How can a small protein fit a surface that mixes aromatic rings, exposed backbone groups and charged side chains? It must cover the nonpolar parts while giving partners to any polar groups it shields from water. Here that surface belongs to a glutathione transferase from Diphyllobothriidae, and the design is a 94-residue minibinder.

Target sequence: MSSDEVQHLKEGDPEPTVNPDKFTLYDMHFCPFCQRVRYTLDYHQIPYDRILISPDSKPSWYLQRNSSGRVPLLLYKNEKHIQSNDIMKFVDEFKGTEASLLNVCGEEGFKKALDLASSIAHSRYKLCYTPDATKADADALKASLSNIDKAIMGPYLMGEELSLADLALFPFLNAWDIMMSRVLKVDSASGDSVETVASQWPNVVKYHQLMSQKPYIMKTAFHDNAFAEFLDTQMAKRPAVKS

Starting binder: SLEADESPAERFLAVVRRAQKAAGIPGAQQNYLLNFLAEEIDDDEAAAELLADKGNAGKLYAYLGPYRVERLLETPDDDPDLVALRRILRAYRR

Predicted starting complex, target first:
Amino acid sequence: MSSDEVQHLKEGDPEPTVNPDKFTLYDMHFCPFCQRVRYTLDYHQIPYDRILISPDSKPSWYLQRNSSGRVPLLLYKNEKHIQSNDIMKFVDEFKGTEASLLNVCGEEGFKKALDLASSIAHSRYKLCYTPDATKADADALKASLSNIDKAIMGPYLMGEELSLADLALFPFLNAWDIMMSRVLKVDSASGDSVETVASQWPNVVKYHQLMSQKPYIMKTAFHDNAFAEFLDTQMAKRPAVKS
Amino acid sequence: SLEADESPAERFLAVVRRAQKAAGIPGAQQNYLLNFLAEEIDDDEAAAELLADKGNAGKLYAYLGPYRVERLLETPDDDPDLVALRRILRAYRR
Repeated sequence: MSSDEVQHLKEGDPEPTVNPDKFTLYDMHFCPFCQRVRYTLDYHQIPYDRILISPDSKPSWYLQRNSSGRVPLLLYKNEKHIQSNDIMKFVDEFKGTEASLLNVCGEEGFKKALDLASSIAHSRYKLCYTPDATKADADALKASLSNIDKAIMGPYLMGEELSLADLALFPFLNAWDIMMSRVLKVDSASGDSVETVASQWPNVVKYHQLMSQKPYIMKTAFHDNAFAEFLDTQMAKRPAVKS
Repeated sequence: SLEADESPAERFLAVVRRAQKAAGIPGAQQNYLLNFLAEEIDDDEAAAELLADKGNAGKLYAYLGPYRVERLLETPDDDPDLVALRRILRAYRR
């Protein structure tokens, strides 16, 4: 559960033995694209092995499997699946279509969720992962949150029932308090507190509270303080670009 | 692997990964940006045309940001793919 207890394999570590009859997820604990896959596997209670790849020291054997080095990668029966949204659909249909979460929202609902996630992903990245975020990045995040707030039909994104759309979007709402505090850092006029900033999006706040308590979200959840420590390593100083 | 043919999109993302590494971008940032970019460039034709079209290079520029592009353009490396990528980003910035 804690990132301090989760070991990521690095260059020099041997690749673990892979069982081809079981799902194997090449993974990074804090990665929202990996969270999409873990949530889908855990919702369907499909057993899988996690092979955690060090982001800063990727093993050569992983780069041979995937030259871009990105995670997630799902391996099953010697077939690899690399795109998080494609992996989600594959997993979602694995035990048949009767339990499919995609069927609840349809392709159109799933695409809407992917678009909402994409709209927030860049500003979330800038605010959380980099030292060079600006007020414009906060404004972009706020605009994306306003769109998400309007899109939530309630209690779930697409209505009364959980769908694959929720599992695609929710990873980008994780570390909610950290995101809100980063908005305040670059735009102090946004409010007096994390709670005041967040109050602008009441449907998102309720949605986040609902989803955070789901067993398939909690199973591999990270703690905000562990993520904050991780983010500090990603915000290392960079030479300024002269204008 | 050698058995899984590397698509043009995955080959391009591998070039972007090497560029990010050469520019000193931390690995978790690299992974995030690669996945984000992969979702925006979701077919092989779009990926194959990226380096030939300033419009497509603009997406990469926007995702990296001017700070990281400047570091990439200033980082020496003689890898032909990185030289080609730098040339297109430099032309787009002008």

All structures and binding effects come from computed models of the complex, and none is measured. Each step is compared with the parent sequence, the best design up to that point.

## Step 1: Y32V

Q: Does Y32V improve complementarity with the target?

A: No, predicted binding worsens. On binder helix 2, Y32 lies against target P32, F33, A121, Y125 and Y129 and hydrogen-bonds to the A121 backbone. Valine reaches only the two tyrosines, and probably too little makes up for the loss. The parent stays.

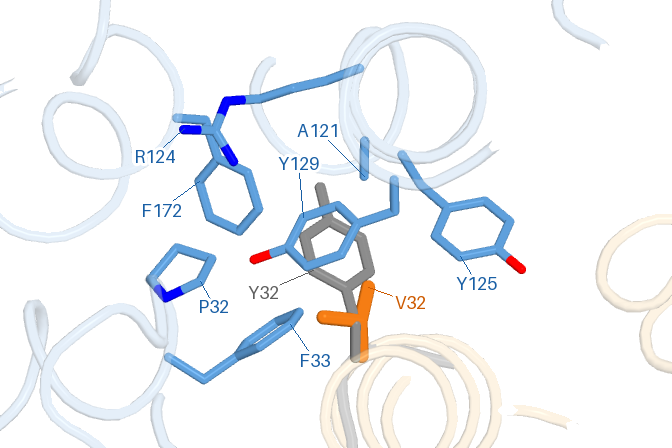
Y32V near target P32, F33, Y125 and Y129, with the old side chain gray, the new one orange and target residues blue. These views use one predicted model apiece and draw its polar contacts as dashes; the discussion ignores those that don't recur across predictions.

## Step 2: G27V

Q: Should G27V be considered a gain-of-binding variant?

A: No, it is predicted to lose binding heavily. The backbone of G27, on binder helix 2, hydrogen-bonds to target D56. With valine the binder has no reliable placement, perhaps because a side chain crowds this close approach.

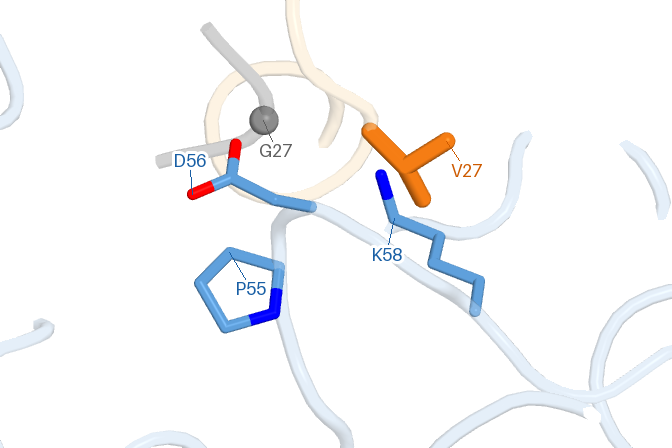
G27V overlaid on the parent's pose, beside target P55, D56 and K58.

## Step 3: G27Y

Q: Is G27Y affinity-enhancing, affinity-reducing or affinity-neutral?

A: Strongly affinity-reducing, as modelled. Again no convincing complex forms. Two quite different side chains fare alike, suggesting that the approach to target D56 needs glycine's small size or backbone freedom. Glycine stays.

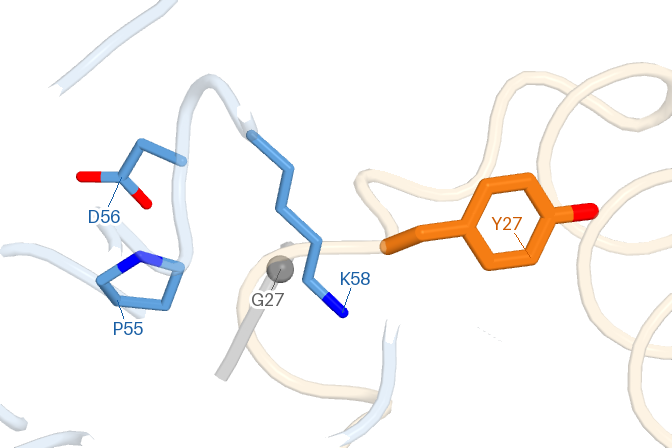
G27Y beside target P55, D56 and K58.

## Step 4: L33Q

Q: Does L33Q improve the fit at the interface?

A: No, computed binding worsens greatly. L33 on binder helix 2 rests against target Y125, whereas the glutamine variant cannot be placed with confidence. A polar amide is probably a poorer cover for that ring, and leucine remains.

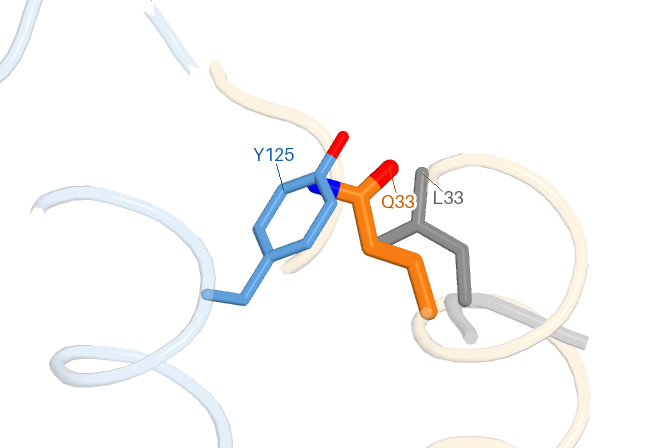
L33Q overlaid on the parent's pose, beside target Y125.

## Step 5: N35T

Q: Does N35T count as a gain of binding?

A: No, a large loss is predicted. N35 on binder helix 2 touches target F33 and R70 and hydrogen-bonds to R70 and the V71 backbone. Threonine leaves the binding mode uncertain, possibly because its shorter, branched side chain cannot bridge both partners. The parent stands.

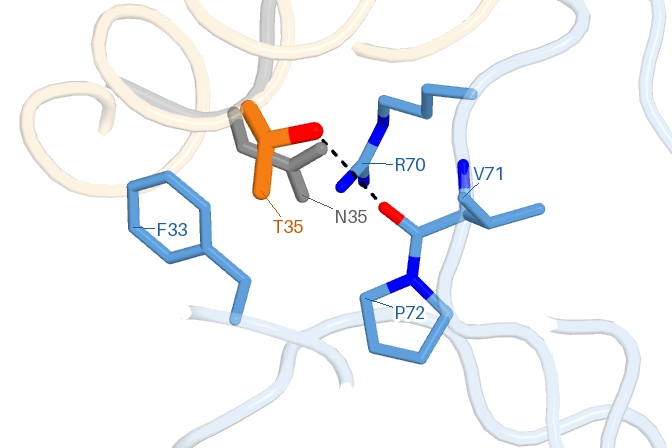
N35T among target F33, R70, V71 and P72.

## Step 6: L33F/L34F/E40Y

Q: How should L33F/L34F/E40Y be categorised for affinity?

A: As sharply affinity-reducing in the prediction, so it is dropped. On binder helix 2, L33 meets target Y125, L34 meets target R70, and E40 hydrogen-bonds to target S118. The variant has no dependable pose. Three new rings may be too bulky, but none can be blamed individually.

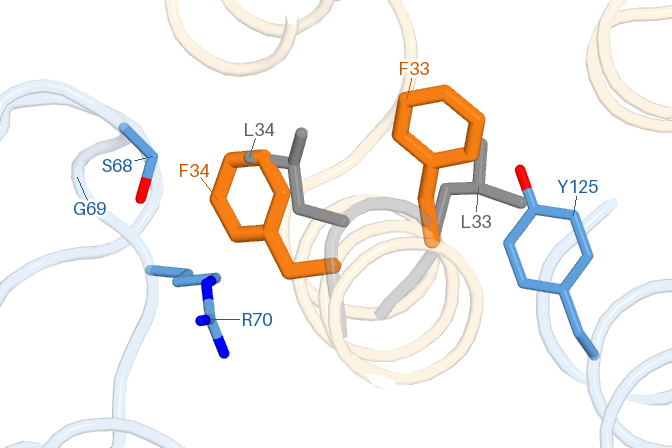
L33F and L34F overlaid on the parent's pose, near target R70 and Y125.

## Step 7: A28H/F36W/A62S

Q: Does A28H/F36W/A62S improve complementarity?

A: Yes, predicted binding improves. On binder helix 2, H28 keeps alanine's contacts with target P55 and F230 and adds F30, while giving up those with Q234. Binder W36 stays against target S118 and H122, loses A121, and gains hydrogen bonds to the side chain and backbone of S118. Position 62, on binder helix 4, only grazes target H122 before and after.

The added ring contact and tryptophan's indole NH, a donor that phenylalanine lacks, are plausible contributors, though no replacement is isolated. All three enter the parent sequence.

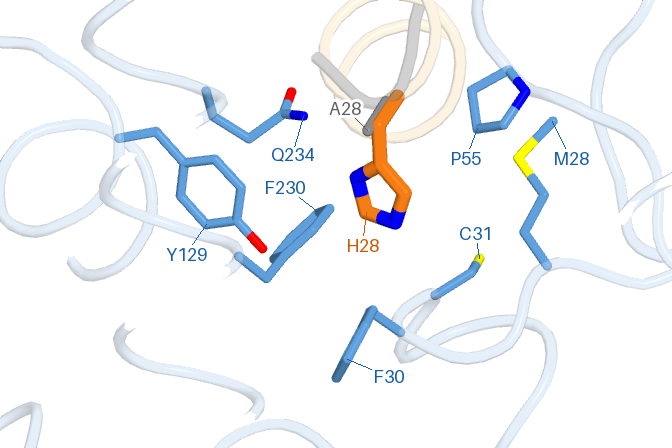
A28H among target F30, P55, F230 and Q234.

## Step 8: N35E

Q: Is N35E a gain-of-binding variant?

A: No, modelled binding falls steeply, and the complex is poorly defined. Glutamate might seem suited to target R70, but it is longer than asparagine and cannot donate a hydrogen bond. The links to target R70 and the V71 backbone seem to need asparagine, which is kept.

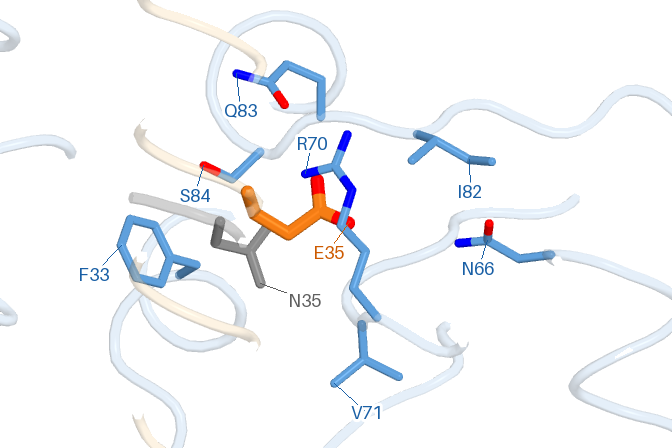
N35E overlaid on the parent's pose, near target F33, R70 and V71.

## Step 9: R68F

Q: Does R68F enhance affinity, reduce it or leave it alone?

A: It enhances predicted affinity. R68 on binder helix 5 lies against target R238, bringing two positive charges together. Phenylalanine makes no lasting target contact, so the benefit probably comes from removing repulsion. R68F is carried forward.

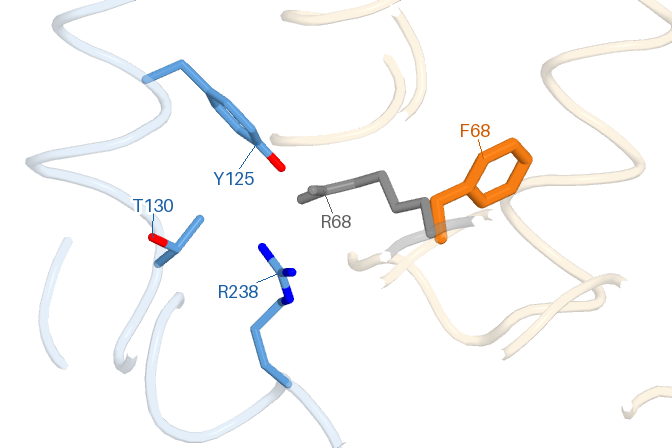
R68F with target Y125, T130 and R238.

## Step 10: Y32L/G65E/P66Q

Q: Does Y32L/G65E/P66Q make a better match to the target?

A: No, expected binding is far worse, with no trustworthy pose. Leucine lacks the hydroxyl available to binder Y32 for bonding to the target A121 backbone. Binder G65 and P66 have no stable target contacts but may shape the turn into helix 5. These effects cannot be separated, and the parent stays.

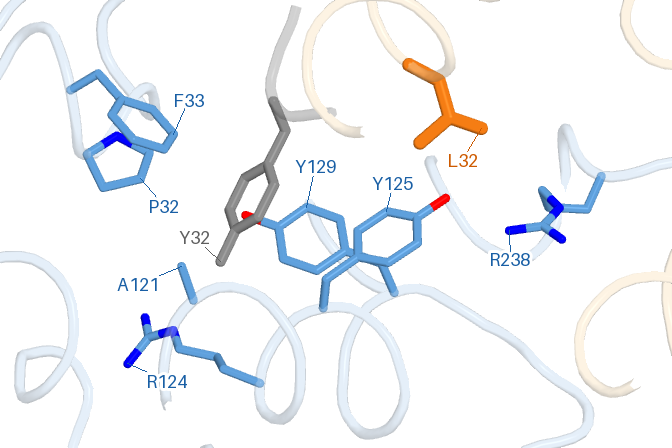
Y32L overlaid on the parent's pose, near target A121, Y125 and Y129.

## Step 11: H28A/Y67D/R71I

Q: Should H28A/Y67D/R71I be considered a gain of binding?

A: No, predicted binding is about the same. Binder A28 loses target F30 but retains P55 and F230. On binder helix 5, Y67 and R71 trade their contacts around target P239 for glancing ones, while binder Q29 gains contact with target Y129. None of the three replaced side chains appears essential, but the parent is retained.

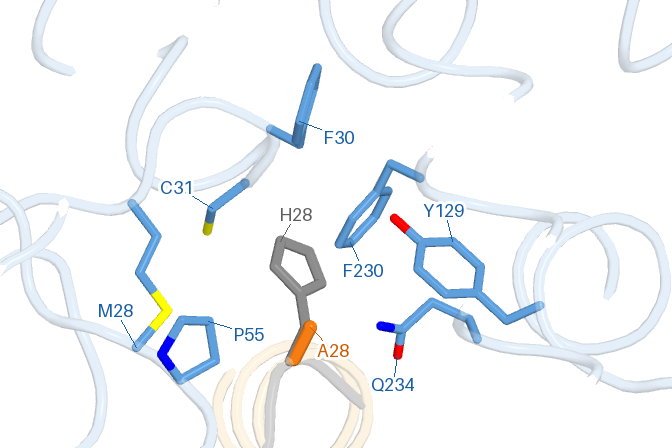
H28A among target F30, P55, Y129 and F230.

## Step 12: L2R/Y32T/L33F

Q: Which affinity category fits L2R/Y32T/L33F?

A: Roughly affinity-neutral, as computed. Binder loop residue 2 loses target Q64, T32 reaches only target Y125 and Y129, and the new phenylalanine still covers Y125. Binder Q29 loses two hydrogen bonds, but it and H28 gain contacts with target Y129. That may compensate for the smaller residue at 32. The parent is unchanged.

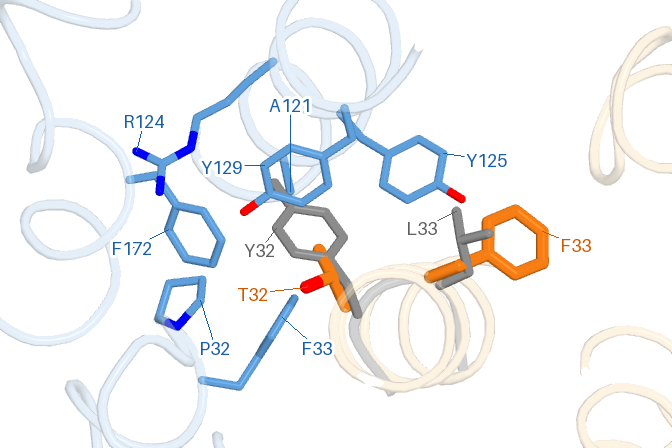
Y32T and L33F near target A121, Y125 and Y129.

## Step 13: L2T/A14L/E39L

Q: Does L2T/A14L/E39L improve complementarity?

A: No, predicted binding worsens greatly, and no clear placement emerges. In the parent, L2 touches target Q64, A14 on helix 1 touches target S67, and E39 on helix 2 forms a salt bridge with target R36. Losing that charge pair is one possible cause, and crowding at binder position 14 another. None is kept.

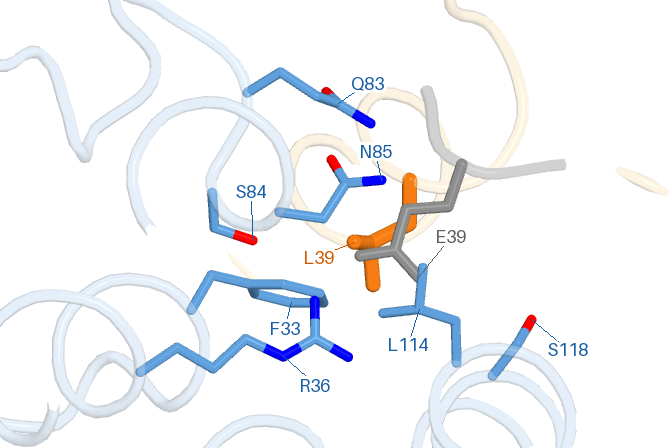
E39L overlaid on the parent's pose, near target F33 and R36.

## Step 14: Y32E

Q: Does Y32E qualify as a gain-of-binding variant?

A: No, the modelled effect is about neutral. Glutamate loses target A121 but still touches P32, Y125 and Y129, adding a salt bridge to target R124 and a hydrogen bond to Y129. These polar links may offset the missing ring. Tyrosine remains in the parent.

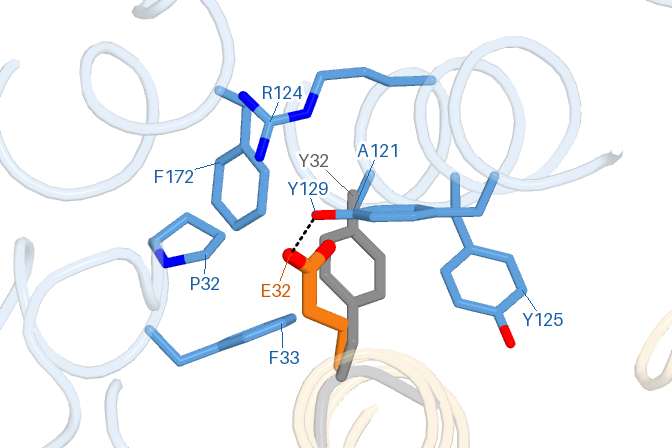
Y32E among target P32, R124, Y125 and Y129.

## Step 15: L33I/N35M/E39S

Q: Is L33I/N35M/E39S affinity-enhancing, affinity-reducing or affinity-neutral?

A: It is predicted to be severely affinity-reducing and yields no credible pose. Methionine cannot reproduce asparagine's hydrogen bonds to target R70 and V71, serine has no charge for target R36, and isoleucine changes the shape facing target Y125. Any of these could contribute, and all are discarded.

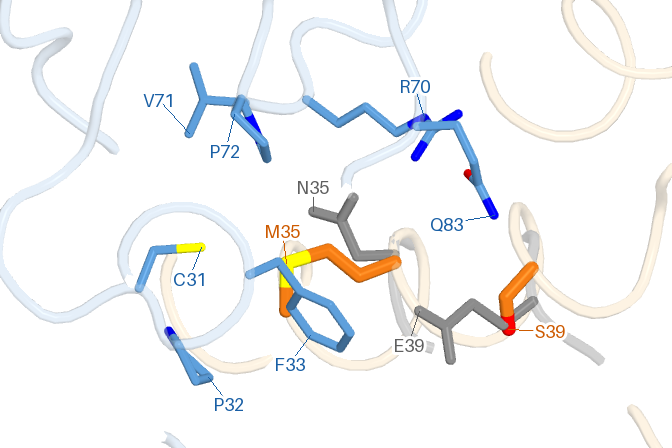
N35M and E39S overlaid on the parent's pose, near target F33, R70 and V71.

## Step 16: P66R

Q: Does P66R improve the interface?

A: Yes, predicted binding improves, and the replacement is kept. P66, at the start of binder helix 5, has no persistent target contact, and arginine only brushes target D132. Elsewhere, binder Q29 gains packing and a backbone hydrogen bond with target Y129, and Y32 regains target F33, while binder L2, E6 and E10 lose contacts. Charge attraction or a shift of the helix may help, but the contacts do not settle the cause.

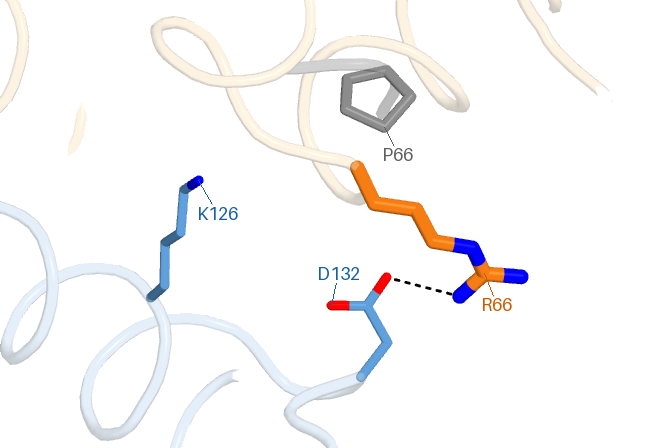
P66R with target K126 and D132.

## What this target favors

The best design carries A28H/F36W/A62S/P66R/R68F. It has a confidently modelled interface and is predicted to bind far better than the start.

Final sequence: SLEADESPAERFLAVVRRAQKAAGIPGHQQNYLLNWLAEEIDDDEAAAELLADKGNAGKLYSYLGRYFVERLLETPDDDPDLVALRRILRAYRR

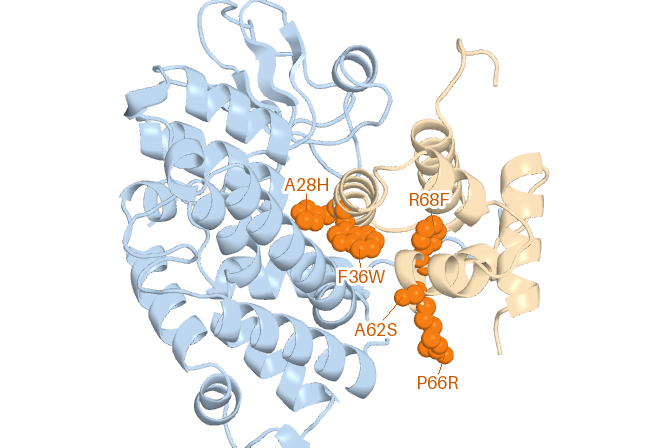
The final complex, with the target pale blue, the binder pale orange and side chains that differ from the start as orange spheres.

Binder helix 2 carries most of the interface. The predictions favor glycine at 27 beside target D56, a hydrophobic side chain at 33 against target Y125, and asparagine at 35 for target R70 and the V71 backbone. Binder position 32 accepts tyrosine or a glutamate that reaches target R124, while valine does worse. Evidence for W36 at target S118 and E39 at target R36 comes only from combined replacements, and binder position 28 appears to accept histidine or alanine.

On binder helix 5, the predictions favor arginine at 66 and an uncharged residue at 68 near target R238. They argue against adding a side chain at binder position 27, making 33 polar, replacing N35, or placing like charges together at the edge of the interface.